Redesigning a minibinder against a PqqD family protein

The surface covered by the binder lay mainly across the β-strands of a PqqD family protein from Parasphingorhabdus sp. and reached onto a neighbouring helix. It offered aromatic and aliphatic side chains interspersed with charged ones. All structures and effects on binding described here were computed rather than measured, and are best read as plausible estimates.

Target sequence: MKVPAHIRPTADVIATKCESEIFLLNVNGERYFSLKGVGKRFWEEISKNSSVEQAIGALIGEFVVSQDVLRKDITDLCEQLLARKLVEEMPSGG

Starting binder, 63 residues: SIEELRIILKQLQAILIKLLKEVEEEEEKEEEEEGFFIGEYPMSPPIKELAKEIYNVQKALNQ

The predicted pose of the binder on its target:
Amino acid sequence: MKVPAHIRPTADVIATKCESEIFLLNVNGERYFSLKGVGKRFWEEISKNSSVEQAIGALIGEFVVSQDVLRKDITDLCEQLLARKLVEEMPSGG
Amino acid sequence: SIEELRIILKQLQAILIKLLKEVEEEEEKEEEEEGFFIGEYPMSPPIKELAKEIYNVQKALNQ
């Protein structure tokens, strides 16, 4: 719905990678989360570059889905990450 | 020492991964129904304490 153009991992979140998964733990939180596939790759890209559009661009071609499906999945994922305070909006950084 | 902190971090991460995988195995049925991109689990006290220790060690390594 409303996905910021730039996001970054929330400061209190640690990420622990294991095989095909990445686990996200906010040390002050009540729950923790795991990402696989598209979600894991998106987290990895957004951890390197805050631009959501650049992250989507990096993932295009890595998965056997249409660009429209990928964008929908990433938009939904971003909303979930924001709602769970795993990422936060940051000012545009170019 | 930096080398000692790196060893500690590796040990803590291994312990944490073991606990996380154990929880995942118990809750896999609910995850398989939804959330292909994100699974969600309760933060038990041992997992929370390990996460905090890892956070602190990572901060020390980055100074």

The binder's first helix lay over target Thr16, Phe23 and Leu25, and its second over target Ile14 and Val27. Between the helices, a short binder strand paired with the backbone of target Tyr32 and Ser34. This starting design served as the first lead.

The first design changed leucine 20 to tryptophan and glutamate 24 to isoleucine, which seemed to leave predicted affinity far lower. In the first helix, Trp20 kept the leucine's contacts with target Phe23, Leu25 and Tyr32 and added Thr16. Ile24 exchanged an unfavourable approach to target Glu21 for contact with Phe23. These contacts did not explain the loss, although the indole may have been too bulky for the site.

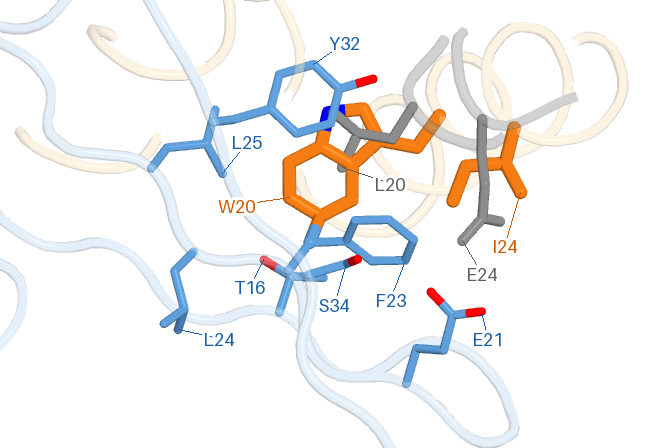
Leucine 20 to tryptophan and glutamate 24 to isoleucine near target Glu21, Phe23 and Tyr32, with old side chains gray, new ones orange and target residues blue. Only one of the repeated predictions is pictured each time, with dashes for its possible hydrogen bonds; some don't hold up in repeat predictions, and the text doesn't count them.

The predicted effect of changing leucine 16 to threonine and methionine 43 to isoleucine was to weaken binding. The shorter Thr16 in the binder's first helix no longer reached target Leu25. Ile43, in the loop after the strand, also lost Leu25 while keeping its backbone hydrogen bond to target Glu30. Uncovering that hydrophobic residue was a plausible cost of either edit.

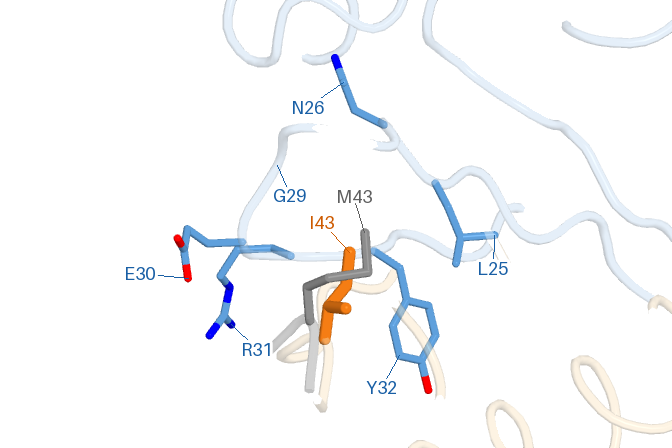
Methionine 43 to isoleucine beside target Leu25, Glu30, Arg31 and Tyr32.

When isoleucine 17 was changed to methionine, modelled binding was comparable to that of the current lead. Both side chains reached from the first helix to target Thr16 and Cys18, so the more flexible one apparently offered nothing extra. The starting design remained the lead.

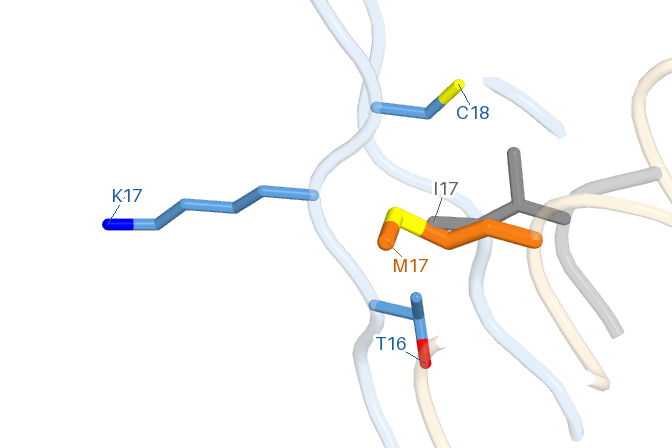
Isoleucine 17 to methionine beside target Thr16 and Cys18.

Isoleucine 38 to methionine and tyrosine 41 to phenylalanine were evaluated together, and the design was predicted to bind about as tightly as the current lead. On the binder strand, Met38 retained target Phe33 and Leu35 and extended to Leu77 and Leu81. Phe41 preserved both packing and backbone pairing with target Tyr32, suggesting that the lost hydroxyl mattered little. Neither edit was adopted here.

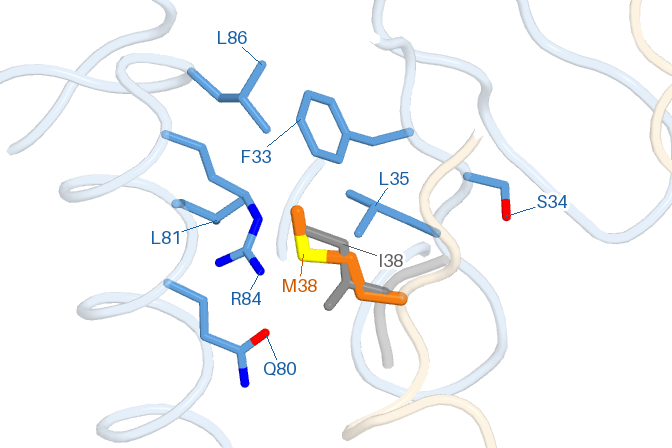
Isoleucine 38 to methionine among target Phe33, Leu35 and Leu81.

Changing leucine 20 to phenylalanine, glutamate 40 to asparagine and alanine 51 to lysine made the binder far less potent in prediction. It could not be placed reliably on the target, so only the old contacts offered clues. Binder Glu40 had formed salt bridges with target Arg31 and Arg84, which a neutral amide could not replace. Ala51 had sat against target Ile14 and Leu25, an unpromising place for a long, charged side chain, and Phe20 may have crowded target Phe23 and Tyr32.

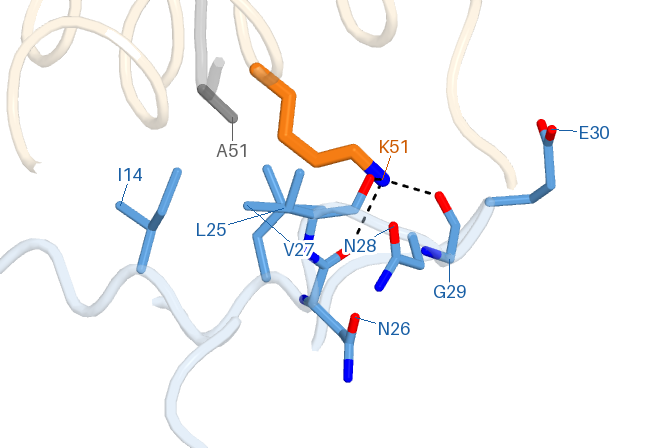
Alanine 51 to lysine near target Ile14, Leu25 and Val27.

The edit of glycine 39 to serine was expected to strengthen the complex. This strand position kept its backbone hydrogen bond to target Ser34. Elsewhere, binder Gln13 met target Thr16, and target Tyr32 gained a hydrogen bond to the backbone of binder Leu20 and contact with Val23, while losing Ile47. Serine is less flexible than glycine and better suited to a strand, so it may have steadied the pairing. This design became the current lead.

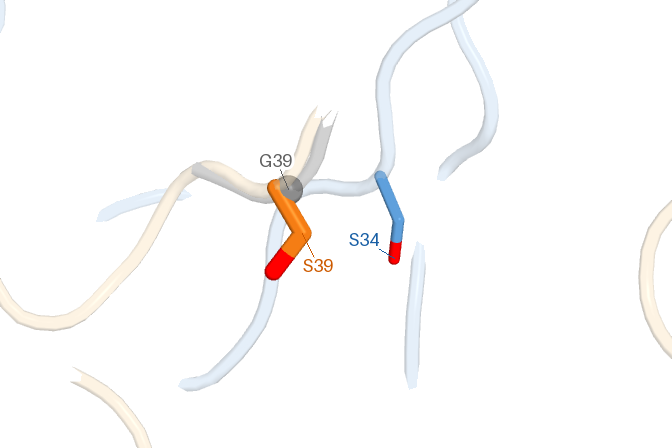
Glycine 39 to serine opposite target Ser34.

Isoleucine 38 to methionine, tyrosine 41 to phenylalanine and proline 42 to glutamate appeared to leave computed affinity about where it was. Glu42 formed a salt bridge with target Arg31, which the proline had only grazed. Met38 exchanged target Leu77 for Gln80 and Arg84, and Phe41 behaved like the tyrosine. However, the contacts that had arrived with Ser39 disappeared, perhaps offsetting any gain, and the lead was unchanged.

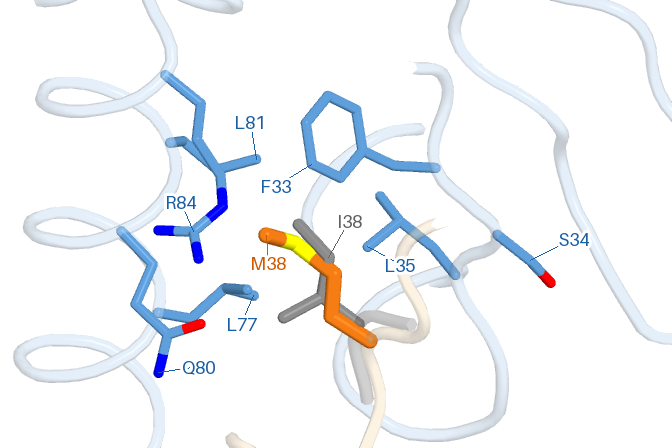
Isoleucine 38 to methionine near target Phe33, Leu77, Gln80 and Arg84.

What methionine 43 to alanine did to predicted binding was weaken it. The binder loop kept its backbone bond to target Glu30 and its contact with Arg31, but no longer covered Leu25 or Tyr32. Binder Leu16 also lost target Leu25. Because this edit stood alone, it suggested that the methionine's long nonpolar side chain contributed beyond the backbone bond.

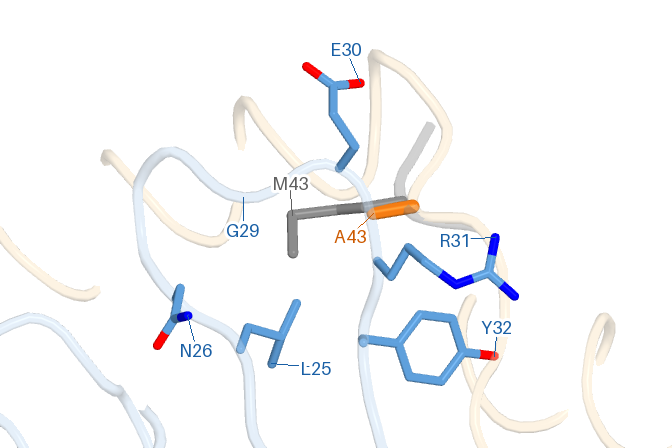
Methionine 43 to alanine beside target Leu25, Arg31 and Tyr32.

With methionine 43 changed to phenylalanine and isoleucine 47 to methionine, binding was predicted to be poorer. Phe43 kept the old contacts and added target Asn26 and Gly29, while Met47 in the second helix settled more closely against target Leu25 and Tyr32. Contacts shifted along the first helix, where binder Lys21 gained a salt bridge to target Glu19 but binder Leu20 lost target Leu25 and its hydrogen bond to Tyr32. The new side chains may have gained ground at their neighbours' expense.

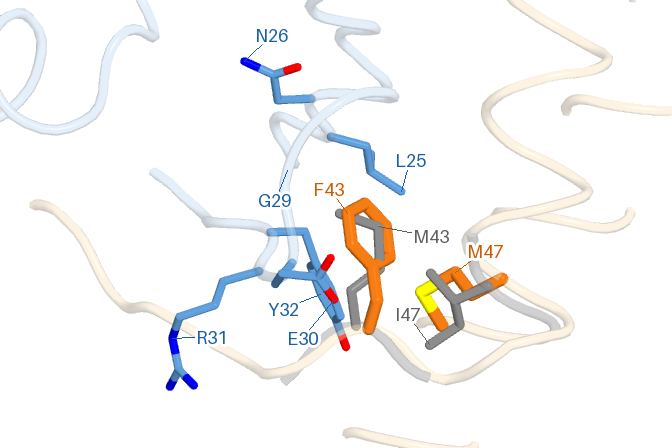
Methionine 43 to phenylalanine and isoleucine 47 to methionine near target Leu25, Gly29 and Tyr32.

Lysine 52 to arginine and glutamine 58 to glutamate were evaluated next, and gave a tighter predicted binder than the current lead. Both lay in the second helix. The lysine had only brushed target Val27, whereas Arg52 rested on it and hydrogen-bonded to target Asn28, as suits a long side chain with a guanidinium tip. Position 58 remained peripheral, and binder Tyr55 gained target Asp12. The contacts pointed toward the arginine, but the edits were not separated, and both were carried forward.

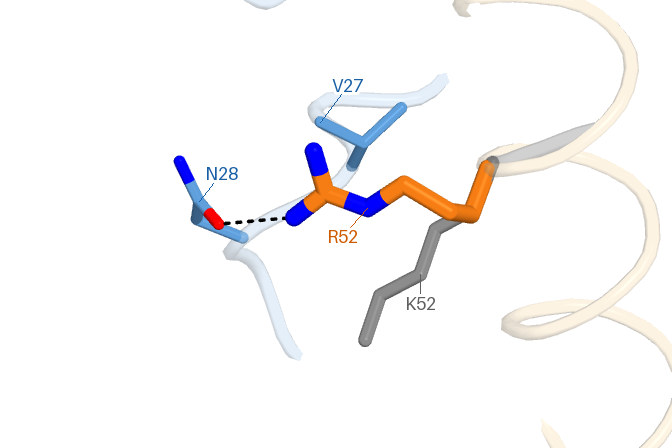
Lysine 52 to arginine beside target Val27 and Asn28.

Changing glutamate 24 to asparagine, isoleucine 47 to glycine and glutamate 58 to aspartate rendered the modelled binder far less potent. Asn24 escaped the like charge of target Glu21 but gave up contact with Phe23 and a hydrogen bond to Ser34. The salt bridge from binder Lys21 to target Glu21 also vanished. Asp58 moved against target Ile14, while Gly47 lost even the isoleucine's light contacts. Glycine may also have destabilised the second helix, though no single cause was isolated.

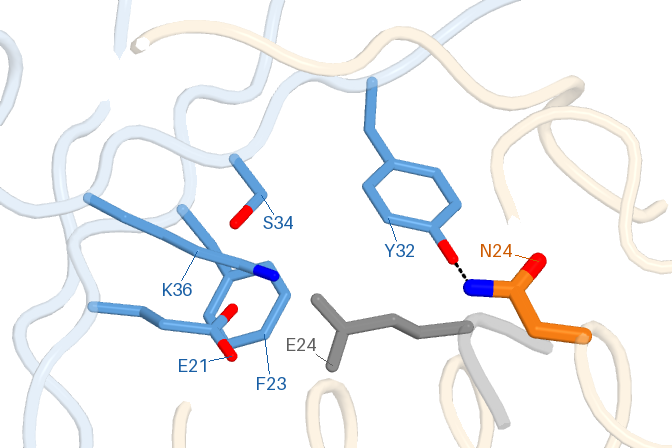
Glutamate 24 to asparagine near target Glu21, Phe23 and Ser34.

Together, glutamate 28 to glutamine, lysine 48 to aspartate and alanine 51 to aspartate were expected to weaken the complex greatly. No dependable binding arrangement emerged. Binder Glu28, in a loop, had made no lasting contact, but Lys48 had formed a salt bridge with target Glu30, and Ala51 had rested on target Leu25. The aspartates presumably turned an attraction into a repulsion and set a charge against a hydrophobic surface.

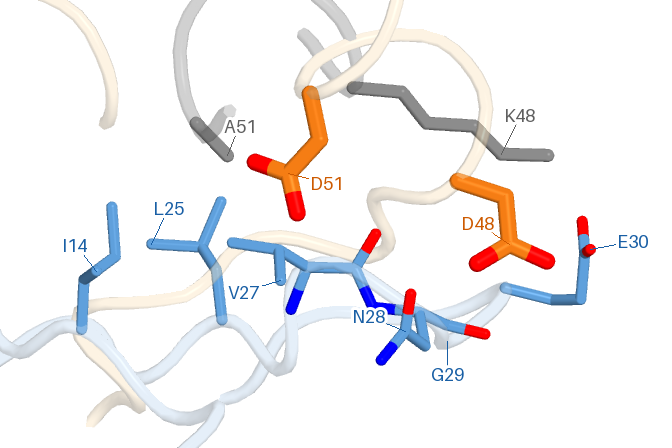
Lysine 48 to aspartate and alanine 51 to aspartate, laid onto the earlier design's pose, near target Leu25 and Glu30.

On its own, isoleucine 38 to methionine seemed to leave predicted affinity much as it was. Met38 kept target Phe33, Leu35 and Leu77 and added Gln80, Leu81 and Arg84 along the target helix. The cost of ordering a flexible side chain may have cancelled the wider contact, and the current lead stood.

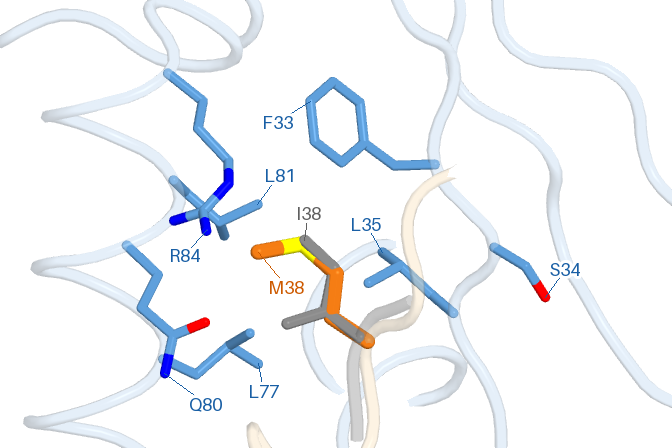
Isoleucine 38 to methionine among target Leu35, Leu77, Leu81 and Arg84.

The computed effect of leucine 20 to alanine, isoleucine 38 to methionine and proline 42 to glutamate was to strengthen binding. Ala20 still touched target Phe23 and Tyr32, though it lost Leu25 and the hydrogen bond to Tyr32. Met38 again reached along the target helix, and Glu42, like the proline, made only glancing contact. Binder Leu16 gained target Thr16, and binder Ile47 replaced Val23 against target Tyr32. Since the two strand edits had appeared earlier without benefit, the smaller residue at position 20 may have let the helix seat better, but it was never tested alone. All three edits entered the current lead.

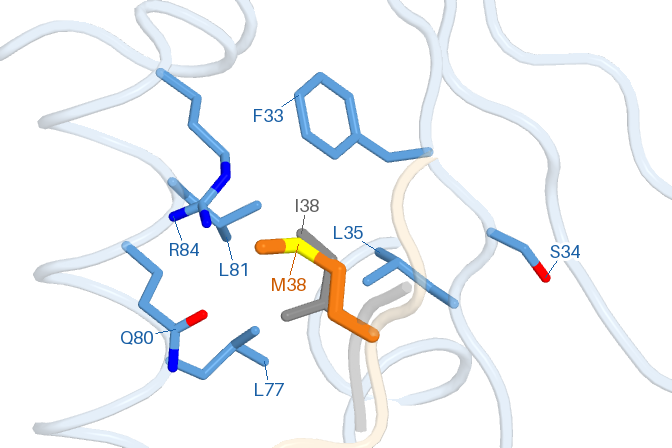
Isoleucine 38 to methionine beside target Phe33, Leu35, Gln80 and Leu81.

When leucine 16 was changed to phenylalanine, predicted binding was poorer. The ring kept target Thr16 and Leu25 and added Phe23 and Tyr32. In the second helix, however, Arg52 lost target Val27 and Asn28, and Lys48 no longer lay against target Glu30. Extra bulk on one helix may have displaced the other.

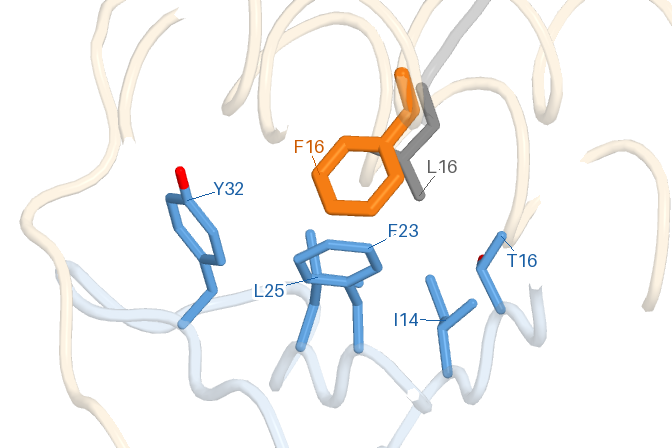
Leucine 16 to phenylalanine among target Thr16, Phe23, Leu25 and Tyr32.

Phenylalanine 36 to glycine, phenylalanine 37 to glycine and tyrosine 41 to phenylalanine gave a design predicted to bind about as tightly as the current lead. In the loop before the strand, Gly37 lost packing against target Val38 and Asp73 and a backbone bond to Lys36. Position 36 went from no regular contact to a faint one, and Phe41 kept target Tyr32. New contacts from binder Glu24 to target Ser34 and from binder Met38 to target Leu86 may have compensated. These edits were not kept.

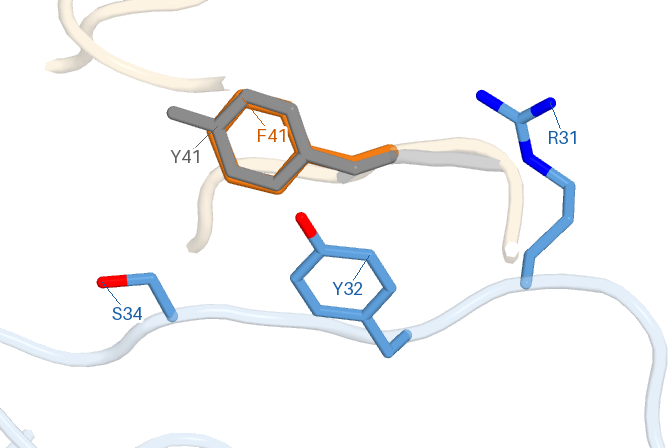
Tyrosine 41 to phenylalanine beside target Arg31, Tyr32 and Ser34.

The best design overall therefore carried Ala20, Met38, Ser39, Glu42, Arg52 and Glu58. It was predicted to bind far better than the starting design, with a confidently modelled interface.

Final sequence: SIEELRIILKQLQAILIKLAKEVEEEEEKEEEEEGFFMSEYEMSPPIKELAREIYNVEKALNQ

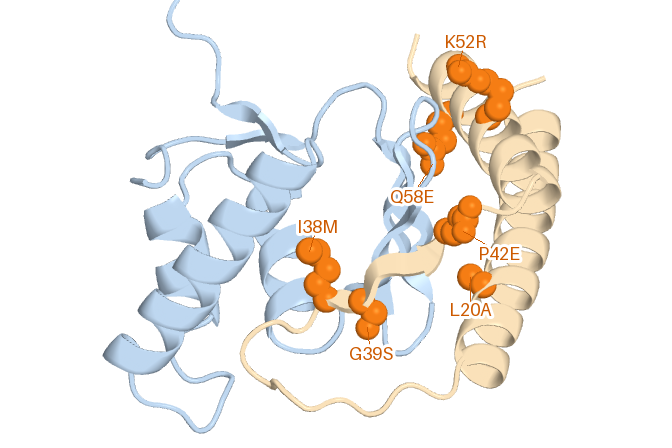
The whole final complex, with the target pale blue, the binder pale orange and the side chains that differ from the start as orange spheres.

The predictions favoured a binder whose strand paired with target Tyr32 and Ser34, with serine rather than glycine at position 39. Isoleucine or methionine served at 38 and either tyrosine or phenylalanine at 41, while every lead kept Glu40 facing target Arg31 and Arg84. Over the hydrophobic patch of target Phe23, Leu25 and Tyr32, the preferred set was leucine at 16, methionine at 43 and alanine at 20 and 51. At the rim, the best design paired binder Lys21 with target Glu21, Lys48 with target Glu30, and Arg52 with target Asn28.

The predictions disfavoured phenylalanine at 16 and alanine at 43. On the less direct evidence of combined edits, they also disfavoured aromatic rings at 20, other replacements at 16 or 43, a charge at 51, glycine at 47 and loss of the salt bridges at 40 and 48. On this surface, a side chain that touched more of the target did not necessarily improve predicted binding.